# Swapping residues in a nanobody against a phage tail assembly chaperone

The starting design is a 125-residue nanobody with no reliably predicted position on its target, a phage tail assembly chaperone from Ktedonobacterales.

Target sequence: MSWQIIHRVLGLALVDTTFWQALQNDPRTALREGGFQLTEKEQEAFCNLPRNNLSELSQQLLESLPAE

Starting nanobody: QVQLQESGGGLVQAGGSLRLSCAASGHTSSIYAIGWFRQAPGKEREFVGAIFIVADSTSYADSVKDRFTISRDNAKNTVYLEMNNLKPEDTAVYYCAARLTFYRGVGRAENYDYWGQGTQVTVSS

Every structure and change in binding described here is computed, not measured. Numbering runs sequentially along each chain and follows no antibody scheme. Each round makes swaps in the parent, the best nanobody so far.

## Round 1: F52W + D56R

Both positions lie in the binder's CDR2 loop, with no dependable contacts yet. The pair is predicted to enhance affinity, and the variant becomes the parent.

The nanobody now settles into place. W52 hydrogen-bonds to the backbone of target E33 and covers target G34 and G35, while R56 lies against target R8 despite their like charges. Glycines leave the backbone accessible, which probably suits a broad indole ring, though either swap could be responsible.

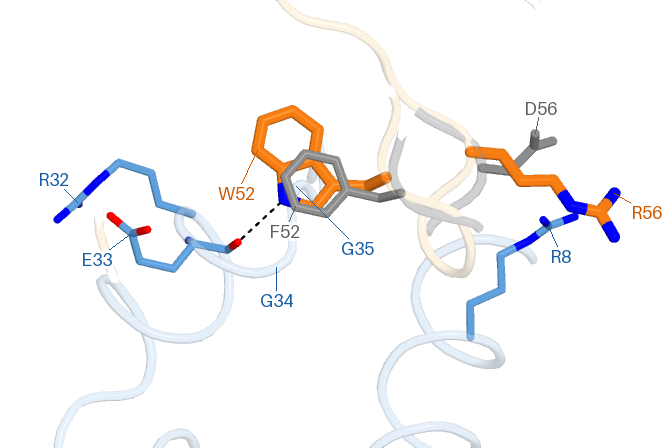
F52W + D56R near target R8, E33, G34 and G35, with old side chains gray, new ones orange and target residues blue. The close-ups each come from a single predicted structure, whose polar contacts are dashed; only those that persist from model to model count as bonds in the text.

## Round 2: Y32K + S57Q

Y32, in CDR1, touches target L12 and hydrogen-bonds to target D16. S57, in CDR2, hydrogen-bonds to the backbone of target G35 and meets target Q37. The swaps yield a binder expected to grip far less firmly than the parent.

No reliable placement remains. Losing the ring, crowding position 57, or both could explain this.

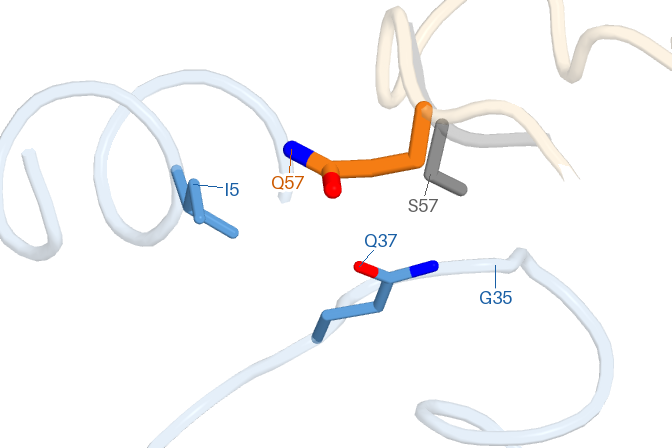
S57Q beside target I5, G35 and Q37.

## Round 3: Y32W + W52L

Y32 contacts target L12 and D16, and W52 spans target E33 to G35. Predicted binding worsens.

W32 reaches target L12 and G34, but L52 only grazes its site and lacks the backbone hydrogen bond. That loss may outweigh gains elsewhere, including a salt bridge from binder R104 to target D26.

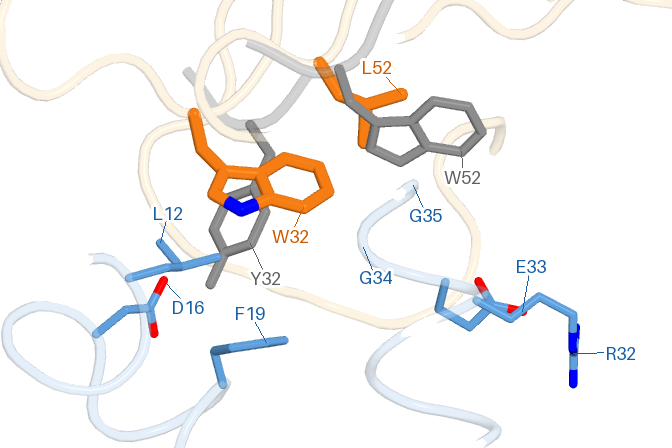
Y32W + W52L with target L12, D16 and E33 to G35.

## Round 4: Y32F

This swap removes the hydroxyl through which Y32 bonds to target D16. In the model it makes the nanobody a far better binder, and it is carried forward.

F32 rests against target L12 and G34, and target D16 now hydrogen-bonds to the backbone of binder F102. Removing the hydroxyl seems to let the ring settle while freeing the aspartate for another partner.

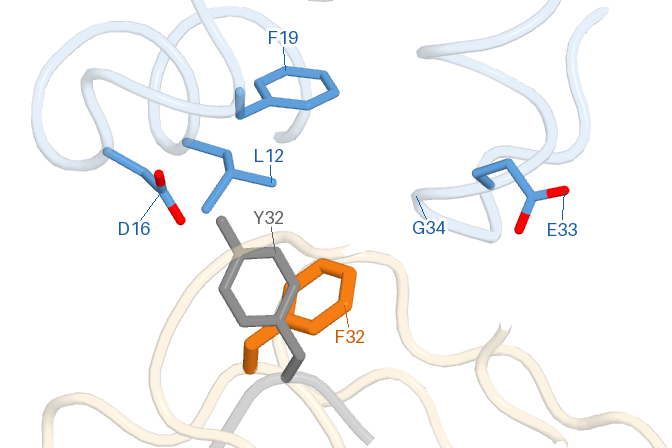
Y32F among target L12, D16 and G34.

## Round 5: T58L + F102L

T58, in CDR2, brushes target Q37. F102, in CDR3, nestles among target T18, F19, A22, E33 and G34. The change is predicted to reduce affinity sharply.

The variant has no dependable docking position. Leucine probably fills the ring's site poorly, although T58L may contribute.

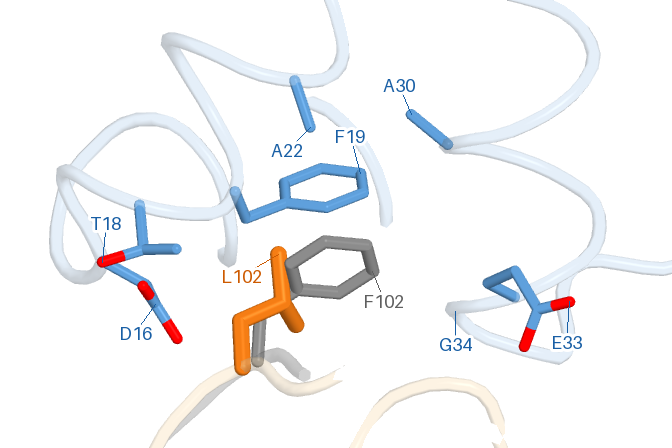
F102L laid onto the parent's pose, near target T18, F19, A22 and E33.

## Round 6: V54I + V106I

V54, in CDR2, touches target R8, L12 and F36, and its backbone bonds to that arginine. V106, in CDR3, skims target E33. The modelled grip is about as firm as before, so the parent stays.

I54 keeps target R8 and L12 but loses the hydrogen bond and target F36, while I106 remains peripheral. The added methyl groups appear to bring no net benefit.

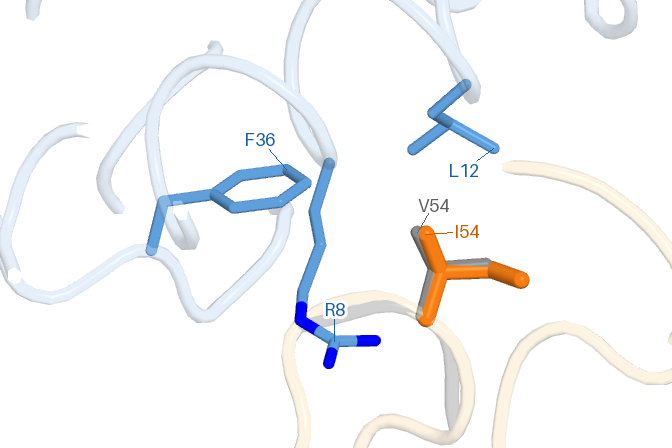
V54I with target R8, L12 and F36.

## Round 7: A55K + S57F

A55, in CDR2, sits against target G35 and F36, and S57 bonds to the same glycine's backbone. Computed binding worsens greatly.

The complex loses its defined arrangement. Both swaps add bulk close to the target backbone, so crowding is a likely cause.

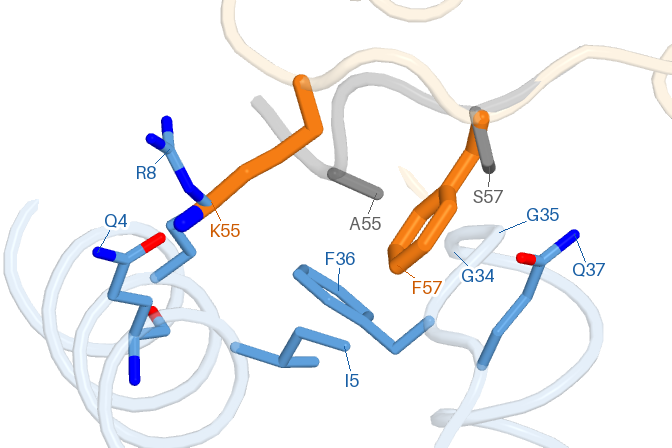
A55K + S57F laid onto the parent's pose, near target R8, G35, F36 and Q37.

## Round 8: A55V

The methyl group facing target G35 and F36 becomes a branched side chain. This is predicted to make the nanobody a far poorer binder.

Again no trustworthy pose emerges. Because this modest enlargement is the only swap, position 55 appears to have very little spare room.

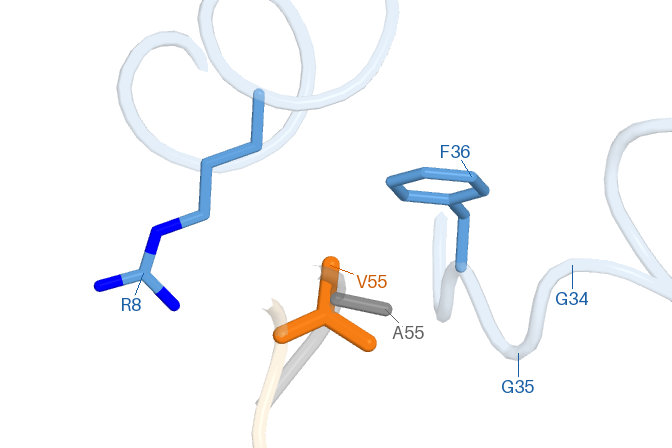
A55V beside target G35 and F36.

## Round 9: F32S + S57G

F32 lies against target L12 and G34, and S57 contacts target G35 and Q37. The pair is expected to lower affinity steeply.

The binder's placement becomes uncertain. Serine gives up the ring's nonpolar surface and glycine may loosen CDR2, so either could be at fault.

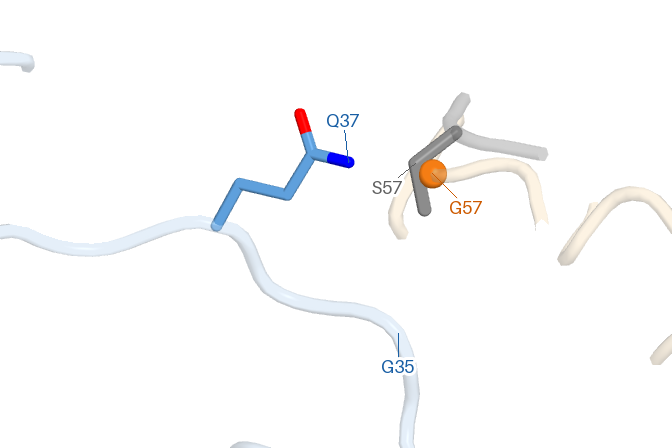
S57G next to target G35 and Q37.

## Round 10: Y103A + V106I

Both CDR3 residues make only glancing contact with target E33. The resulting binder is predicted to grip more firmly and becomes the parent.

The new side chains stay marginal, but binder F102 gains contact with target A30. Trimming its bulky neighbor may let the ring seat more deeply. V106I was part of a neutral pair in round 6, which points toward Y103A without isolating it.

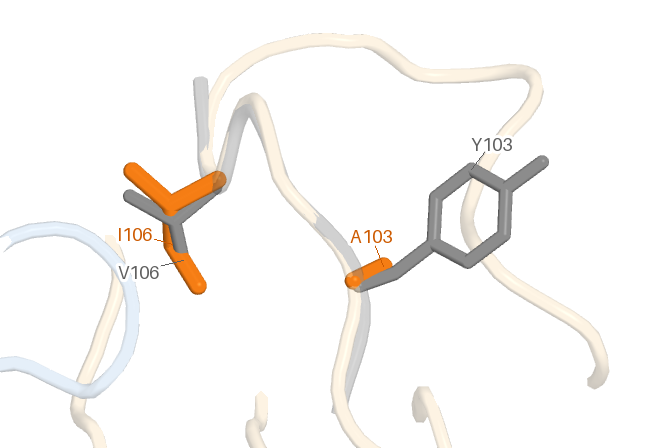
Y103A + V106I, with no target residue close enough to be drawn.

## Round 11: T101L + R104S

In CDR3, T101 lightly touches target D16, and R104 lies along target T29 and E33. Modelled binding worsens.

L101 gains nothing, and S104 retains only target E33. The arginine's reach along the helix is probably missed.

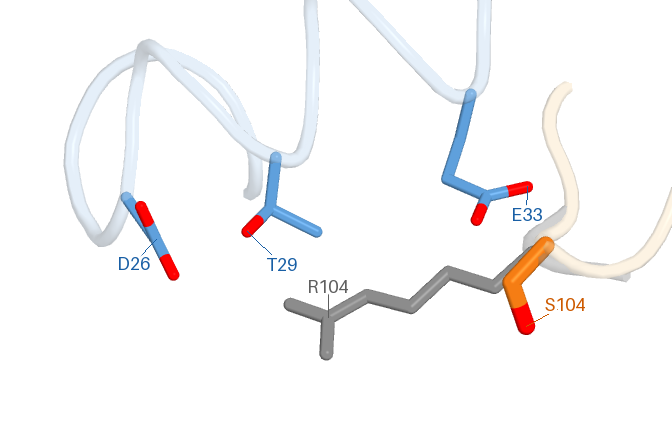
R104S with target D26, T29 and E33.

## Round 12: F102K

F102 fills the site lined by target T18, F19, A22, A30, E33 and G34. Lysine makes the nanobody a much poorer binder in the prediction.

K102 forms a salt bridge with target D16 but abandons the ring's contacts, and binder R104 loses target T29. A charge pair apparently cannot replace this nonpolar packing.

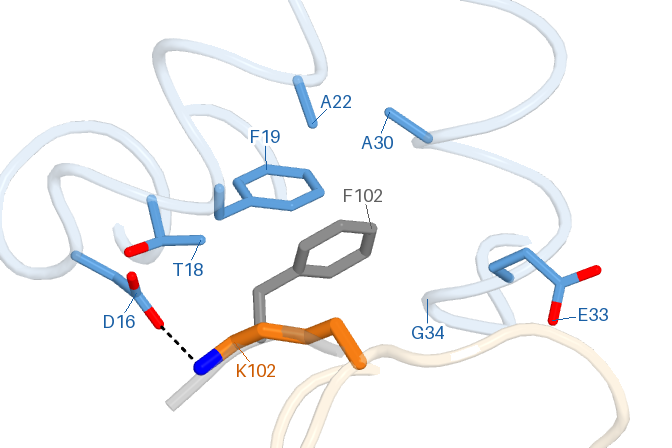
F102K among target D16, F19, A22 and A30.

## Round 13: F32L + V54I

F32 meets target L12 and G34, while V54 meets target R8, L12 and F36. The change is computed to reduce affinity.

I54 preserves the valine's contacts, but L32 loses target G34 and binder F102 loses target A30. This suggests that a flat ring at 32 helps seat both loops.

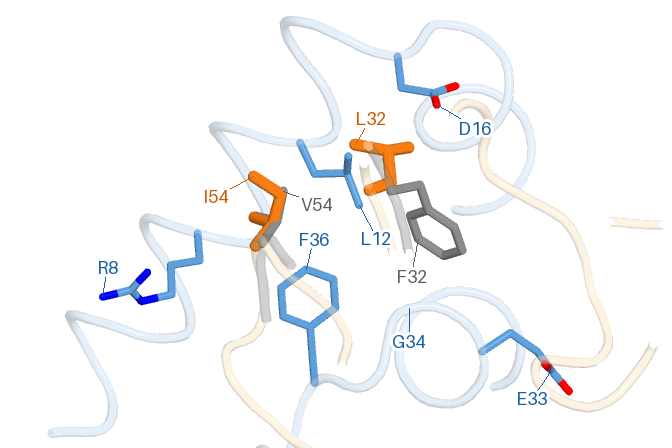
F32L + V54I with target R8, L12, G34 and F36.

## Round 14: F102L

Leucine now replaces F102 alone, where the ring lies between target helices and the backbone bonds to target D16. The predicted grip is less firm than the parent's.

L102 retains only target F19, A30 and E33, and binder R104 loses its contacts. Nonpolar character seems to preserve part of the fit, with the ring's size and shape needed for the rest.

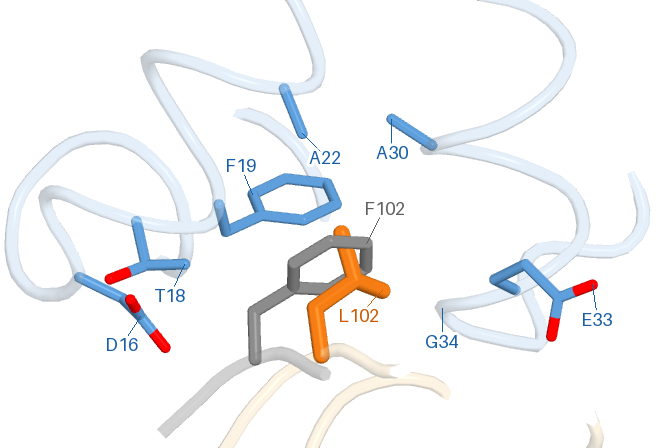
F102L among target F19, A22, A30 and E33.

## Round 15: R56D + T101S

R56, which leans on target R8, reverts to aspartate, and T101, at the edge of target D16, loses a methyl group. Predicted binding worsens.

D56 hardly reaches target R8, S101 stays marginal, and binder R72 now brings a like charge near that target arginine. Side-chain reach may matter more than opposite charge at 56, though the swaps are not separated.

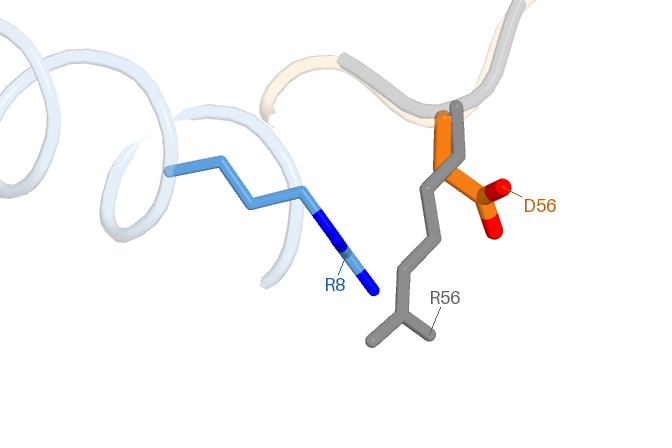
R56D beside target R8.

## Round 16: S57T + I106F

S57 contacts target G35 and Q37, and I106 grazes target E33. The swaps are expected to make a far poorer binder.

T57 keeps the serine's contacts and F106 lies against target E33, while binder F32 loses target G34. These small shifts do not explain so large a drop.

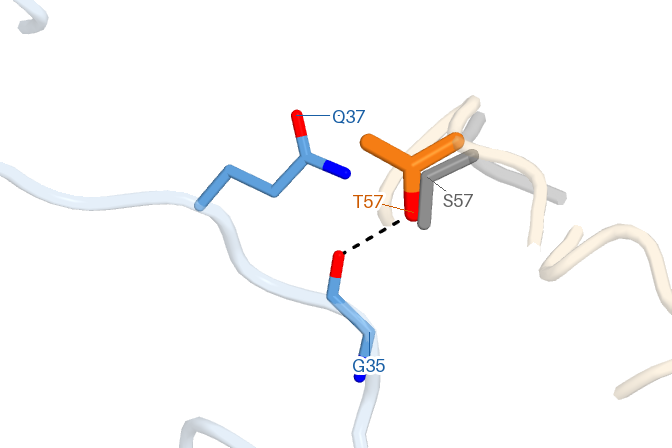
S57T with target G35 and Q37.

## Round 17: F102E + G105A

F102 occupies the site around target F19, and G105, also in CDR3, bonds through its backbone to target E33. The change is predicted to reduce affinity greatly.

No convincing pose survives. Glutamate would bring negative charge to a largely nonpolar site flanked by acidic residues, and alanine may strain the loop.

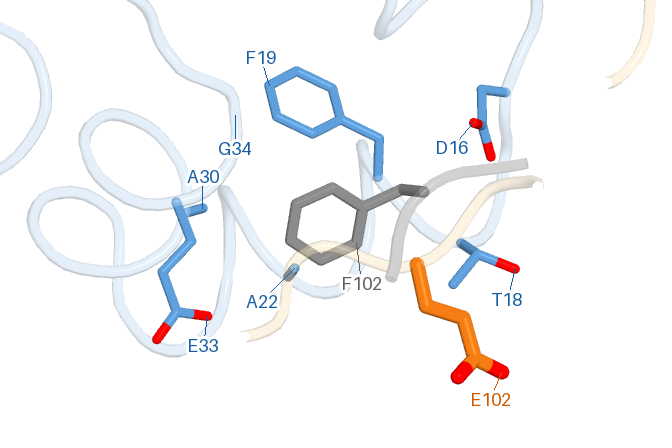
F102E near target D16, F19 and E33.

## Round 18: V54I + A55I

V54 touches target R8, L12 and F36, and A55 abuts target G35 and F36. The modelled grip is far less firm than the parent's.

The nanobody cannot be placed with confidence. Crowding at 55 is the likelier cause, since valine alone there has the same effect.

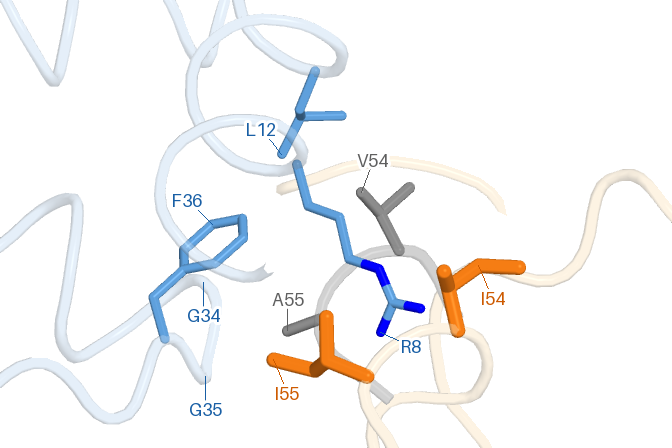
V54I + A55I with target R8, L12, G35 and F36.

## The final design: Y32F + F52W + D56R + Y103A + V106I

The best design is the parent established in round 10. It has a confidently modelled interface and is predicted to bind far better than the start.

Final nanobody: QVQLQESGGGLVQAGGSLRLSCAASGHTSSIFAIGWFRQAPGKEREFVGAIWIVARSTSYADSVKDRFTISRDNAKNTVYLEMNNLKPEDTAVYYCAARLTFARGIGRAENYDYWGQGTQVTVSS

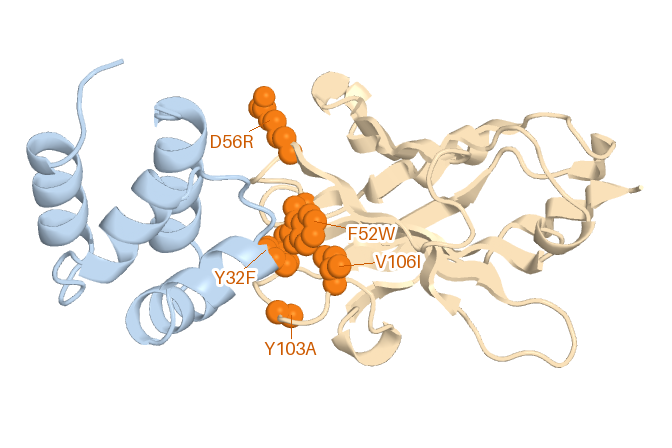
The final complex, with the target pale blue, the binder pale orange and side chains that differ from the start as orange spheres.

## What this target wants from a binder

The predictions favor aromatic rings around the target's E33 to G35 stretch and the neighboring helices. Binder position 102 prefers phenylalanine, reaching target F19, A22 and A30 while its backbone bonds to target D16. Position 32 prefers phenylalanine without tyrosine's hydroxyl, against target L12 and G34. Tryptophan at 52 covers the target glycines and bonds to the backbone beside them.

Around these rings, the favored binder keeps small residues close to the target backbone, notably A55 and S57. V54 supplies nonpolar contact, G105 a backbone hydrogen bond, and R56 and R104 long reach. Of these, only position 55 is tested alone. Alanine suffices at the peripheral position 103.

The predictions argue against added bulk at 55, charge or a smaller side chain at 102 and, less certainly, losing the ring at 32 or replacing S57. On this surface they generally favor close fit over an added salt bridge.